# Fitting a minibinder to a Streptomyces NUDIX hydrolase

A lone tryptophan stood out at the binding site, on a strand near leucines, phenylalanines and a border of polar loops. It belonged to our target, a NUDIX hydrolase from Streptomyces.

The target sequence was: MGGQYIRFPVAVHLLLFSNDQILLTRRYNTGYCDGLYGVVAGHLEGQEDITRATCREAAEEIGVSIFPSELSLVGVMHRLSDEERIEFFLTGQSWRGKITNNEPTKCDDVRWFNVRSLPHETIPYIRRAITLTINRELPQLWFEEPDFARPRT

The 90-residue minibinder began as: MRRLSREERREARREFRERLREARENGGSARDVVEELLDELDDENEAAGRAFRSAFKQFKENNNVDDEDLEEVLEEFAYLIFIILKRARR

Every structure and outcome here came from computational prediction of the interface, with nothing measured. Each design was built on the best design so far, and changes always refer to the binder.

## 1. F52L

We began in the binder's third helix, where Phe52 lay against the target's Val76, Ile86 and Phe88. With leucine there, the modelled interface deteriorated sharply. No reliable binding pose emerged, suggesting that the starting binder depended on the ring to cover this hydrophobic patch.

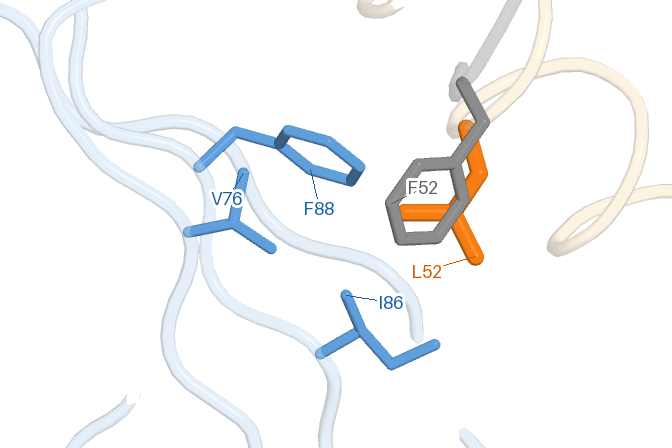
F52L is shown with the old side chain in gray, the new in orange, and target Val76, Ile86 and Phe88 in blue. Only one of the repeated predictions is pictured each time, with dashes for its possible hydrogen bonds; some don't hold up in repeat predictions, and the text doesn't count them.

## 2. I84V

In the fourth helix, Ile84 touched target Phe8, His78 and Ile86. Valine removed just one carbon, yet the modelled interface deteriorated severely. The binder could not be placed with confidence, perhaps because valine left this spot underfilled.

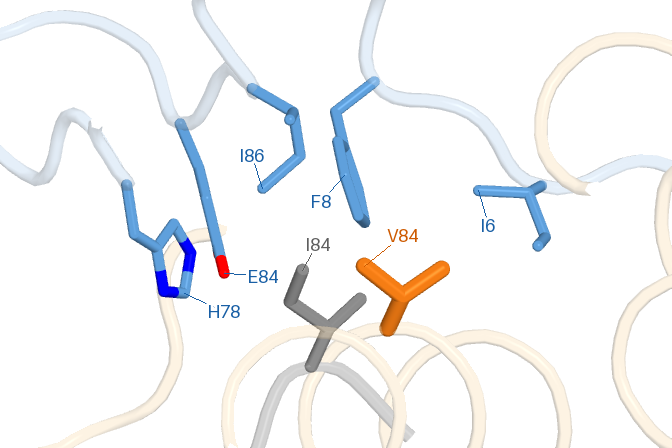
I84V is shown among target Phe8, His78 and Ile86.

## 3. R50K, F52A, R87P

Alongside Phe52, two binder arginines changed. Arg50 had hydrogen-bonded to the backbone of target Gly46, Gln47 and Glu48, while Arg87 formed a salt bridge with target Glu84. The modelled interface deteriorated greatly, leaving no trustworthy pose. Lost hydrogen bonds, a missing ring or a proline within a helix could each have contributed.

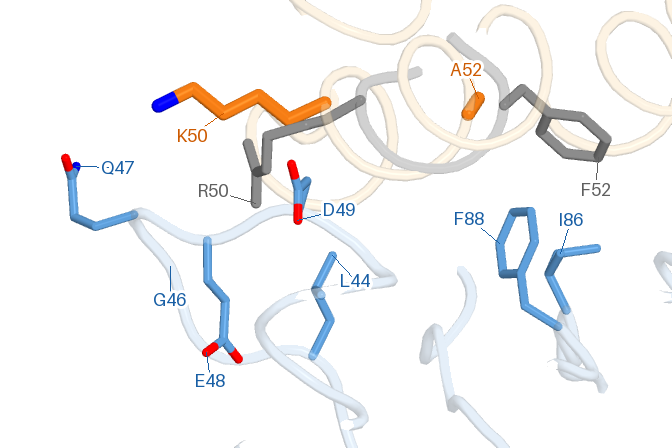
R50K and F52A appear with target Gly46, Gln47, Glu48, Ile86 and Phe88.

## 4. R50K, L80I

This design paired the same lysine with a change at binder Leu80, which rested on target Val76, His78 and Trp142. The modelled interface deteriorated. Lys50 held no steady contact, and Ile80 touched only target His78 and Leu141. Lysine offers fewer hydrogen-bonding groups than arginine, and isoleucine branches closer to the backbone than leucine, so either may have fitted less well.

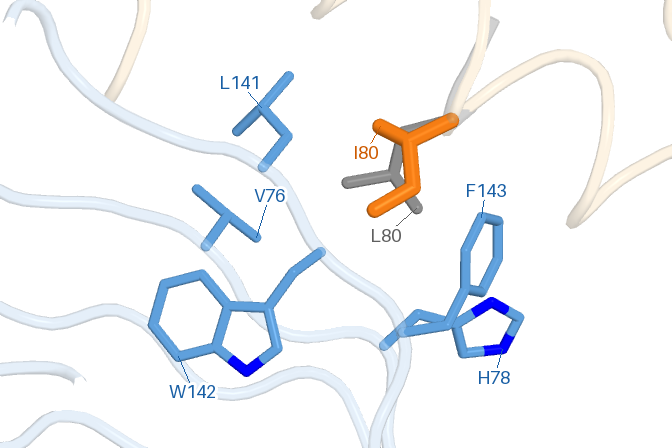
L80I is shown beside target Val76, His78, Leu141 and Trp142.

## 5. S54F

Ser54, in the third helix, sat against target Asp49. Phenylalanine made the modelled interface deteriorate steeply, and the pose became uncertain. A large ring probably crowded this edge of the site.

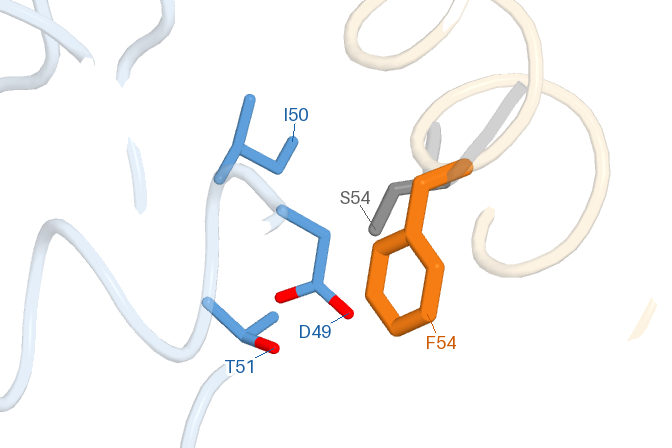
S54F appears next to target Asp49, Ile50 and Thr51.

## 6. M1P

At the binder's tip, Met1 touched target Glu84. With proline, the modelled interface improved, and the change was carried forward. Pro1 nestled against target Leu80, Asp82, Glu83 and Glu84, where its compact, rigid ring may have suited the turn better than a flexible methionine.

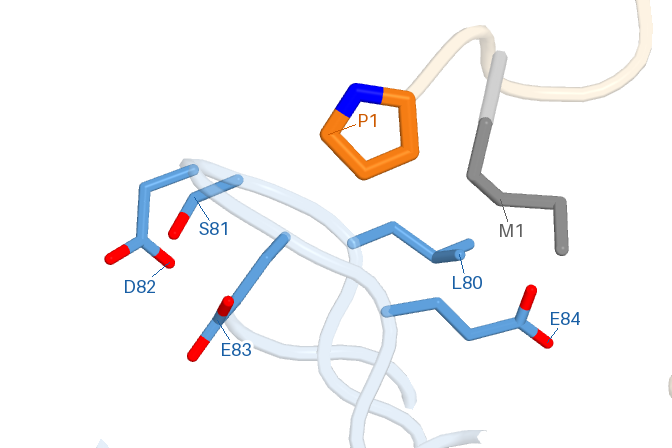
M1P is shown along target Leu80 to Glu84, with the old binder overlaid on the new pose.

## 7. R3S

Nearby, binder Arg3 touched target Leu80, formed a salt bridge with Glu144 and hydrogen-bonded to the backbone of Glu145. The modelled interface deteriorated on the change to serine. Ser3 met only target Pro146, apparently lacking the reach and charge for that acidic stretch.

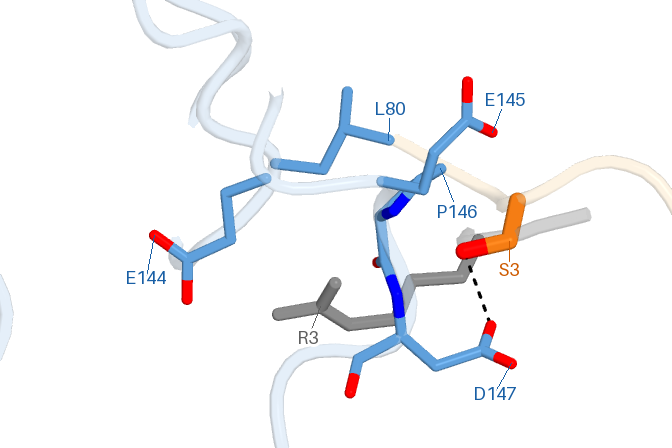
R3S appears with target Leu80, Glu144, Glu145 and Pro146.

## 8. E44L, N45L, A48V

In a binder loop, Glu44 grazed target Gln4, Tyr5 and Ile6, and Asn45 hydrogen-bonded to the backbone of target Phe8. Ala48, in the third helix, also touched that phenylalanine. With all three changed, the modelled interface deteriorated markedly. Val48 kept its contact, but the leucines only skimmed the target. The lost hydrogen bond, which leucine's side chain cannot supply, was one plausible cause.

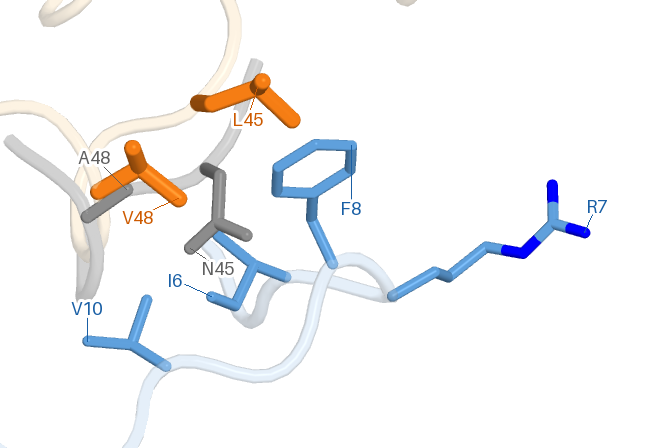
N45L and A48V are shown near target Ile6, Arg7 and Phe8.

## 9. R9K, A55L, E76Q

Binder Arg9 had no stable partner, Ala55 sat against target Leu73 and Phe88, and Glu76 hydrogen-bonded to target Leu141 and Trp142. A large deterioration of the modelled interface followed, with no dependable pose. Leucine may have overfilled the space at position 55, though this design did not isolate it.

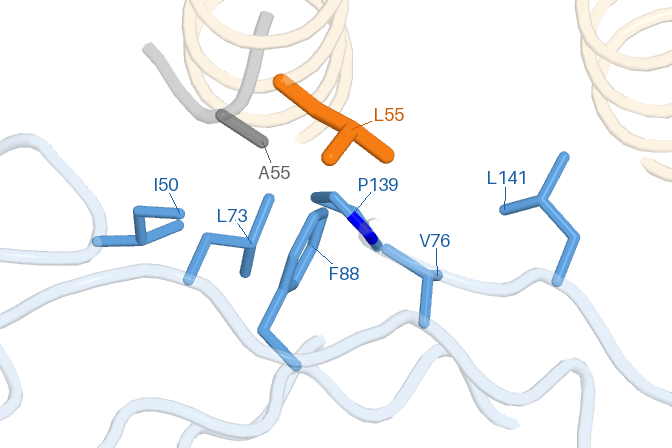
A55L appears among target Ile50, Leu73 and Phe88.

## 10. R9K, A48E, E76M

Binder Arg9 and Glu76 changed again, now with Ala48, the neighbour of target Phe8. The modelled interface deteriorated heavily, and the binder's placement was unresolved. A charge beside the aromatic ring, or the loss of glutamate's hydrogen bond at position 76, might have been responsible.

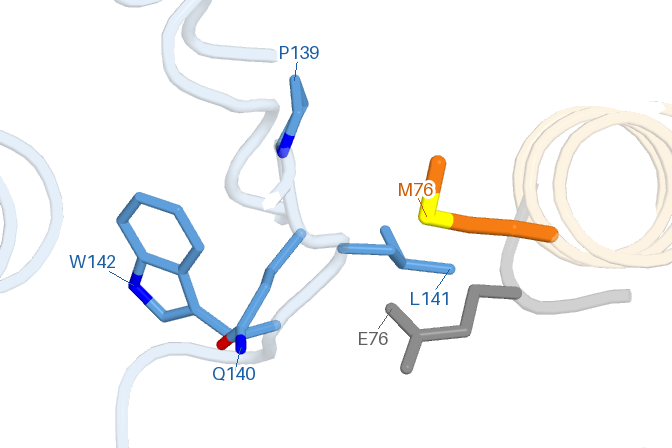
E76M is shown alongside target Pro139, Leu141 and Trp142.

## 11. Q58M, L80F

Gln58, in the third helix, hydrogen-bonded to the backbone of target Leu71 and Leu73, while binder Leu80 still lay by the target's tryptophan. The modelled interface improved, and both changes were kept.

Met58 spread over target Ile50, Thr51, Leu71, Ser72, Leu73 and Leu90. Phe80 spanned two target strands, Val76 to His78 and Leu141 to Phe143. Broader packing probably outweighed the lost hydrogen bonds, although the credit belonged to the pair.

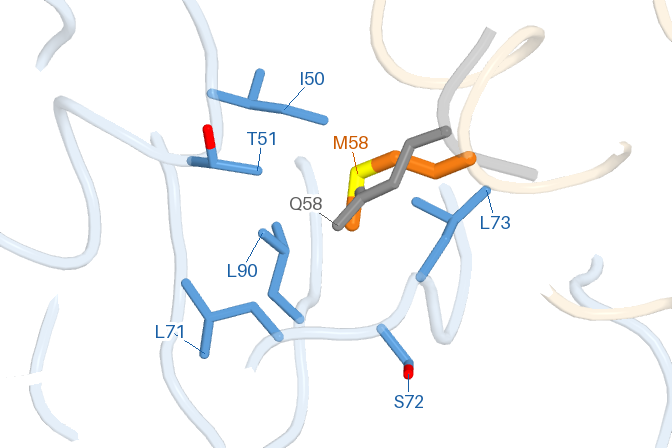
Q58M appears with target Ile50, Thr51, Leu73 and Leu90.

## 12. L41F, A47Q, F52L

Binder Leu41 had no lasting contact, Ala47 brushed target Val10 and Leu44, and Phe52 covered its hydrophobic patch. The modelled interface was essentially unchanged, so the best design so far stood. Gln47 settled against both target neighbours, Leu52 retained only target Phe88, and Phe41 found no steady partner.

Why was F52L tolerated this time? The accompanying changes, or those kept earlier, may have compensated for the missing ring.

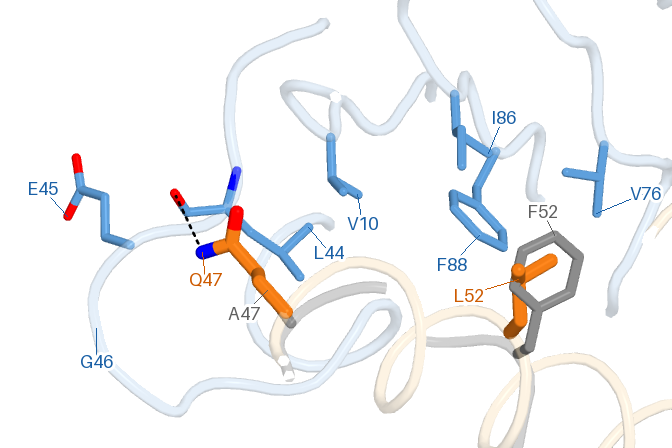
A47Q and F52L are shown with target Val10, Leu44, Val76, Ile86 and Phe88.

## 13. L41F, F77L, I84L

The same loop change came with two in the fourth helix, where Phe77 touched target Leu141 and Ile84 met target Phe8, His78 and Ile86. Here the modelled interface improved, and all three were carried forward.

Both leucines kept the old partners, and Phe41 still had none. Binder Asp42 and Glu44 now leaned on target Tyr5, but some packing was lost elsewhere, so the contacts gave no clear explanation. Unlike valine, leucine preserved the volume at position 84, which may be why it was accommodated.

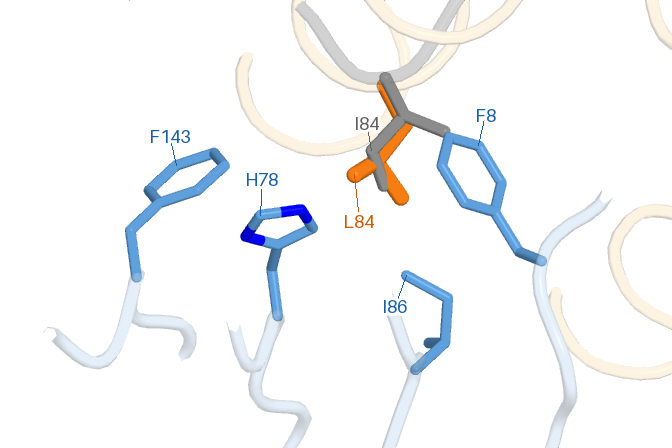
I84L appears beside target Phe8, His78, Ile86 and Phe143.

## 14. D42S, R50P, F59N

Binder Asp42 touched target Tyr5, Arg50 held the target backbone from Gly46 to Glu48, and Phe59 lay on target Leu73 and Pro139. The modelled interface deteriorated drastically. Ser42 and Pro50 made no steady contacts, and Asn59 kept only target Pro139. Proline could not replace arginine's hydrogen bonds and may also have strained the third helix.

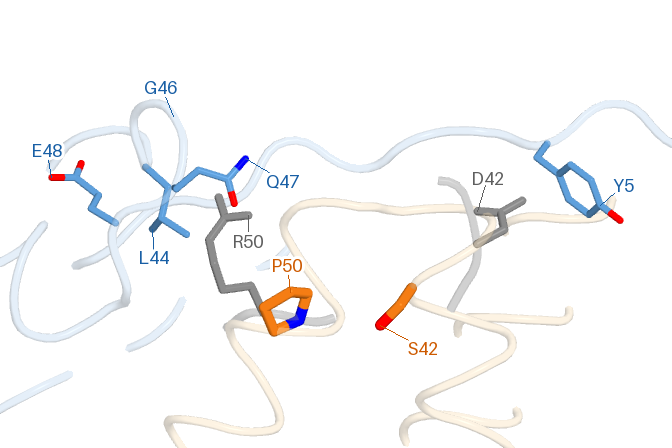
R50P and D42S are shown with target Tyr5, Gly46, Gln47 and Glu48.

## 15. D42G, N45V, E76Q

Besides Asp42, this design changed binder Asn45, now bonded to the backbone of target Ile6 and Phe8, and Glu76, by now only grazing target Leu141. The modelled interface deteriorated. Gly42 lost target Tyr5, and Val45 merely rested on target Phe8. Gln76 gained hydrogen bonds to the backbone of target Pro139 and Leu141, apparently too little to offset the losses.

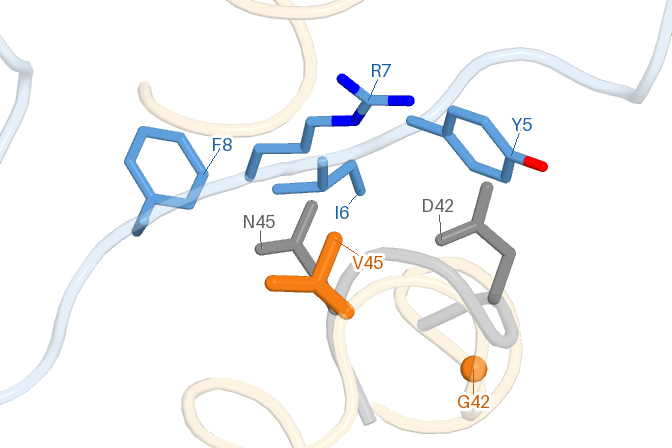
N45V and D42G appear along target Tyr5 to Phe8.

## 16. A55R

Binder Ala55 made only light contact with target Ile50, Leu73 and Phe88. With arginine, the modelled interface deteriorated sharply, and no convincing pose remained. The hollow was probably too small and nonpolar for a long, charged side chain.

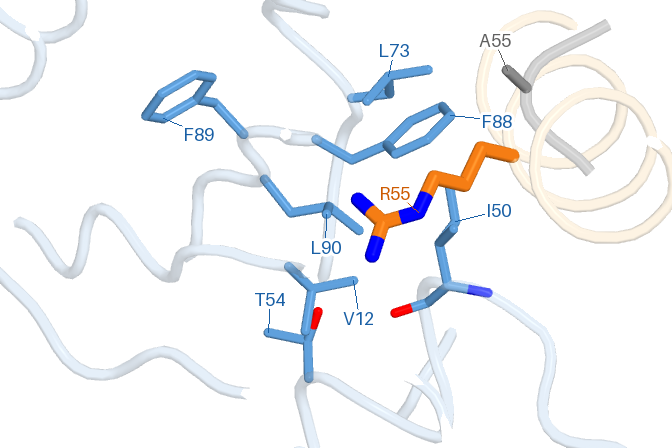
A55R is overlaid on the earlier design's pose, among target Ile50, Leu73, Phe88 and Leu90.

## What the target wanted

Design 13 was the best overall, combining M1P, L41F, Q58M, F77L, L80F and I84L. Its modelled interface was confidently predicted and had improved greatly over the start.

Its sequence was: PRRLSREERREARREFRERLREARENGGSARDVVEELLDEFDDENEAAGRAFRSAFKMFKENNNVDDEDLEEVLEELAYFIFILLKRARR

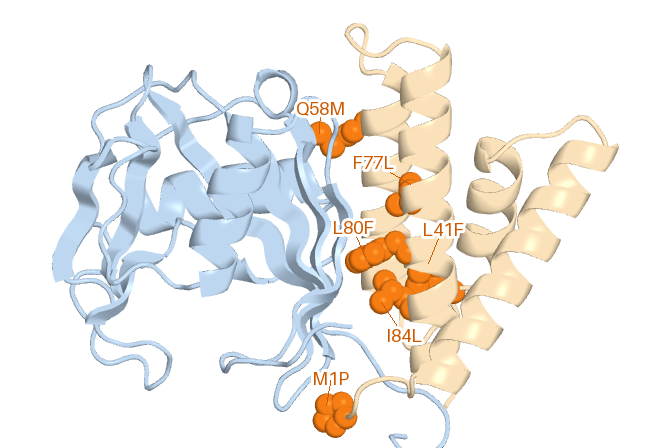
The final complex is shown with the target in pale blue, the binder in pale orange and side chains differing from the start as orange spheres.

The predictions favored hydrophobic side chains across the target's strands: binder Phe80 by the tryptophan together with Met58, and leucine or isoleucine rather than valine at position 84. Phenylalanine was the safer choice at 52, where leucine was tolerated only alongside other changes.

Around that core, they favored binder Pro1 against a target turn, Arg3 near acidic residues, and probably Asn45 and Arg50 for hydrogen bonds to the target backbone, though those two were never changed alone. They argued against prolines within the contacting helices, also tried only in combination, and against bulk at binder positions 54 and 55, where serine and alanine fared best.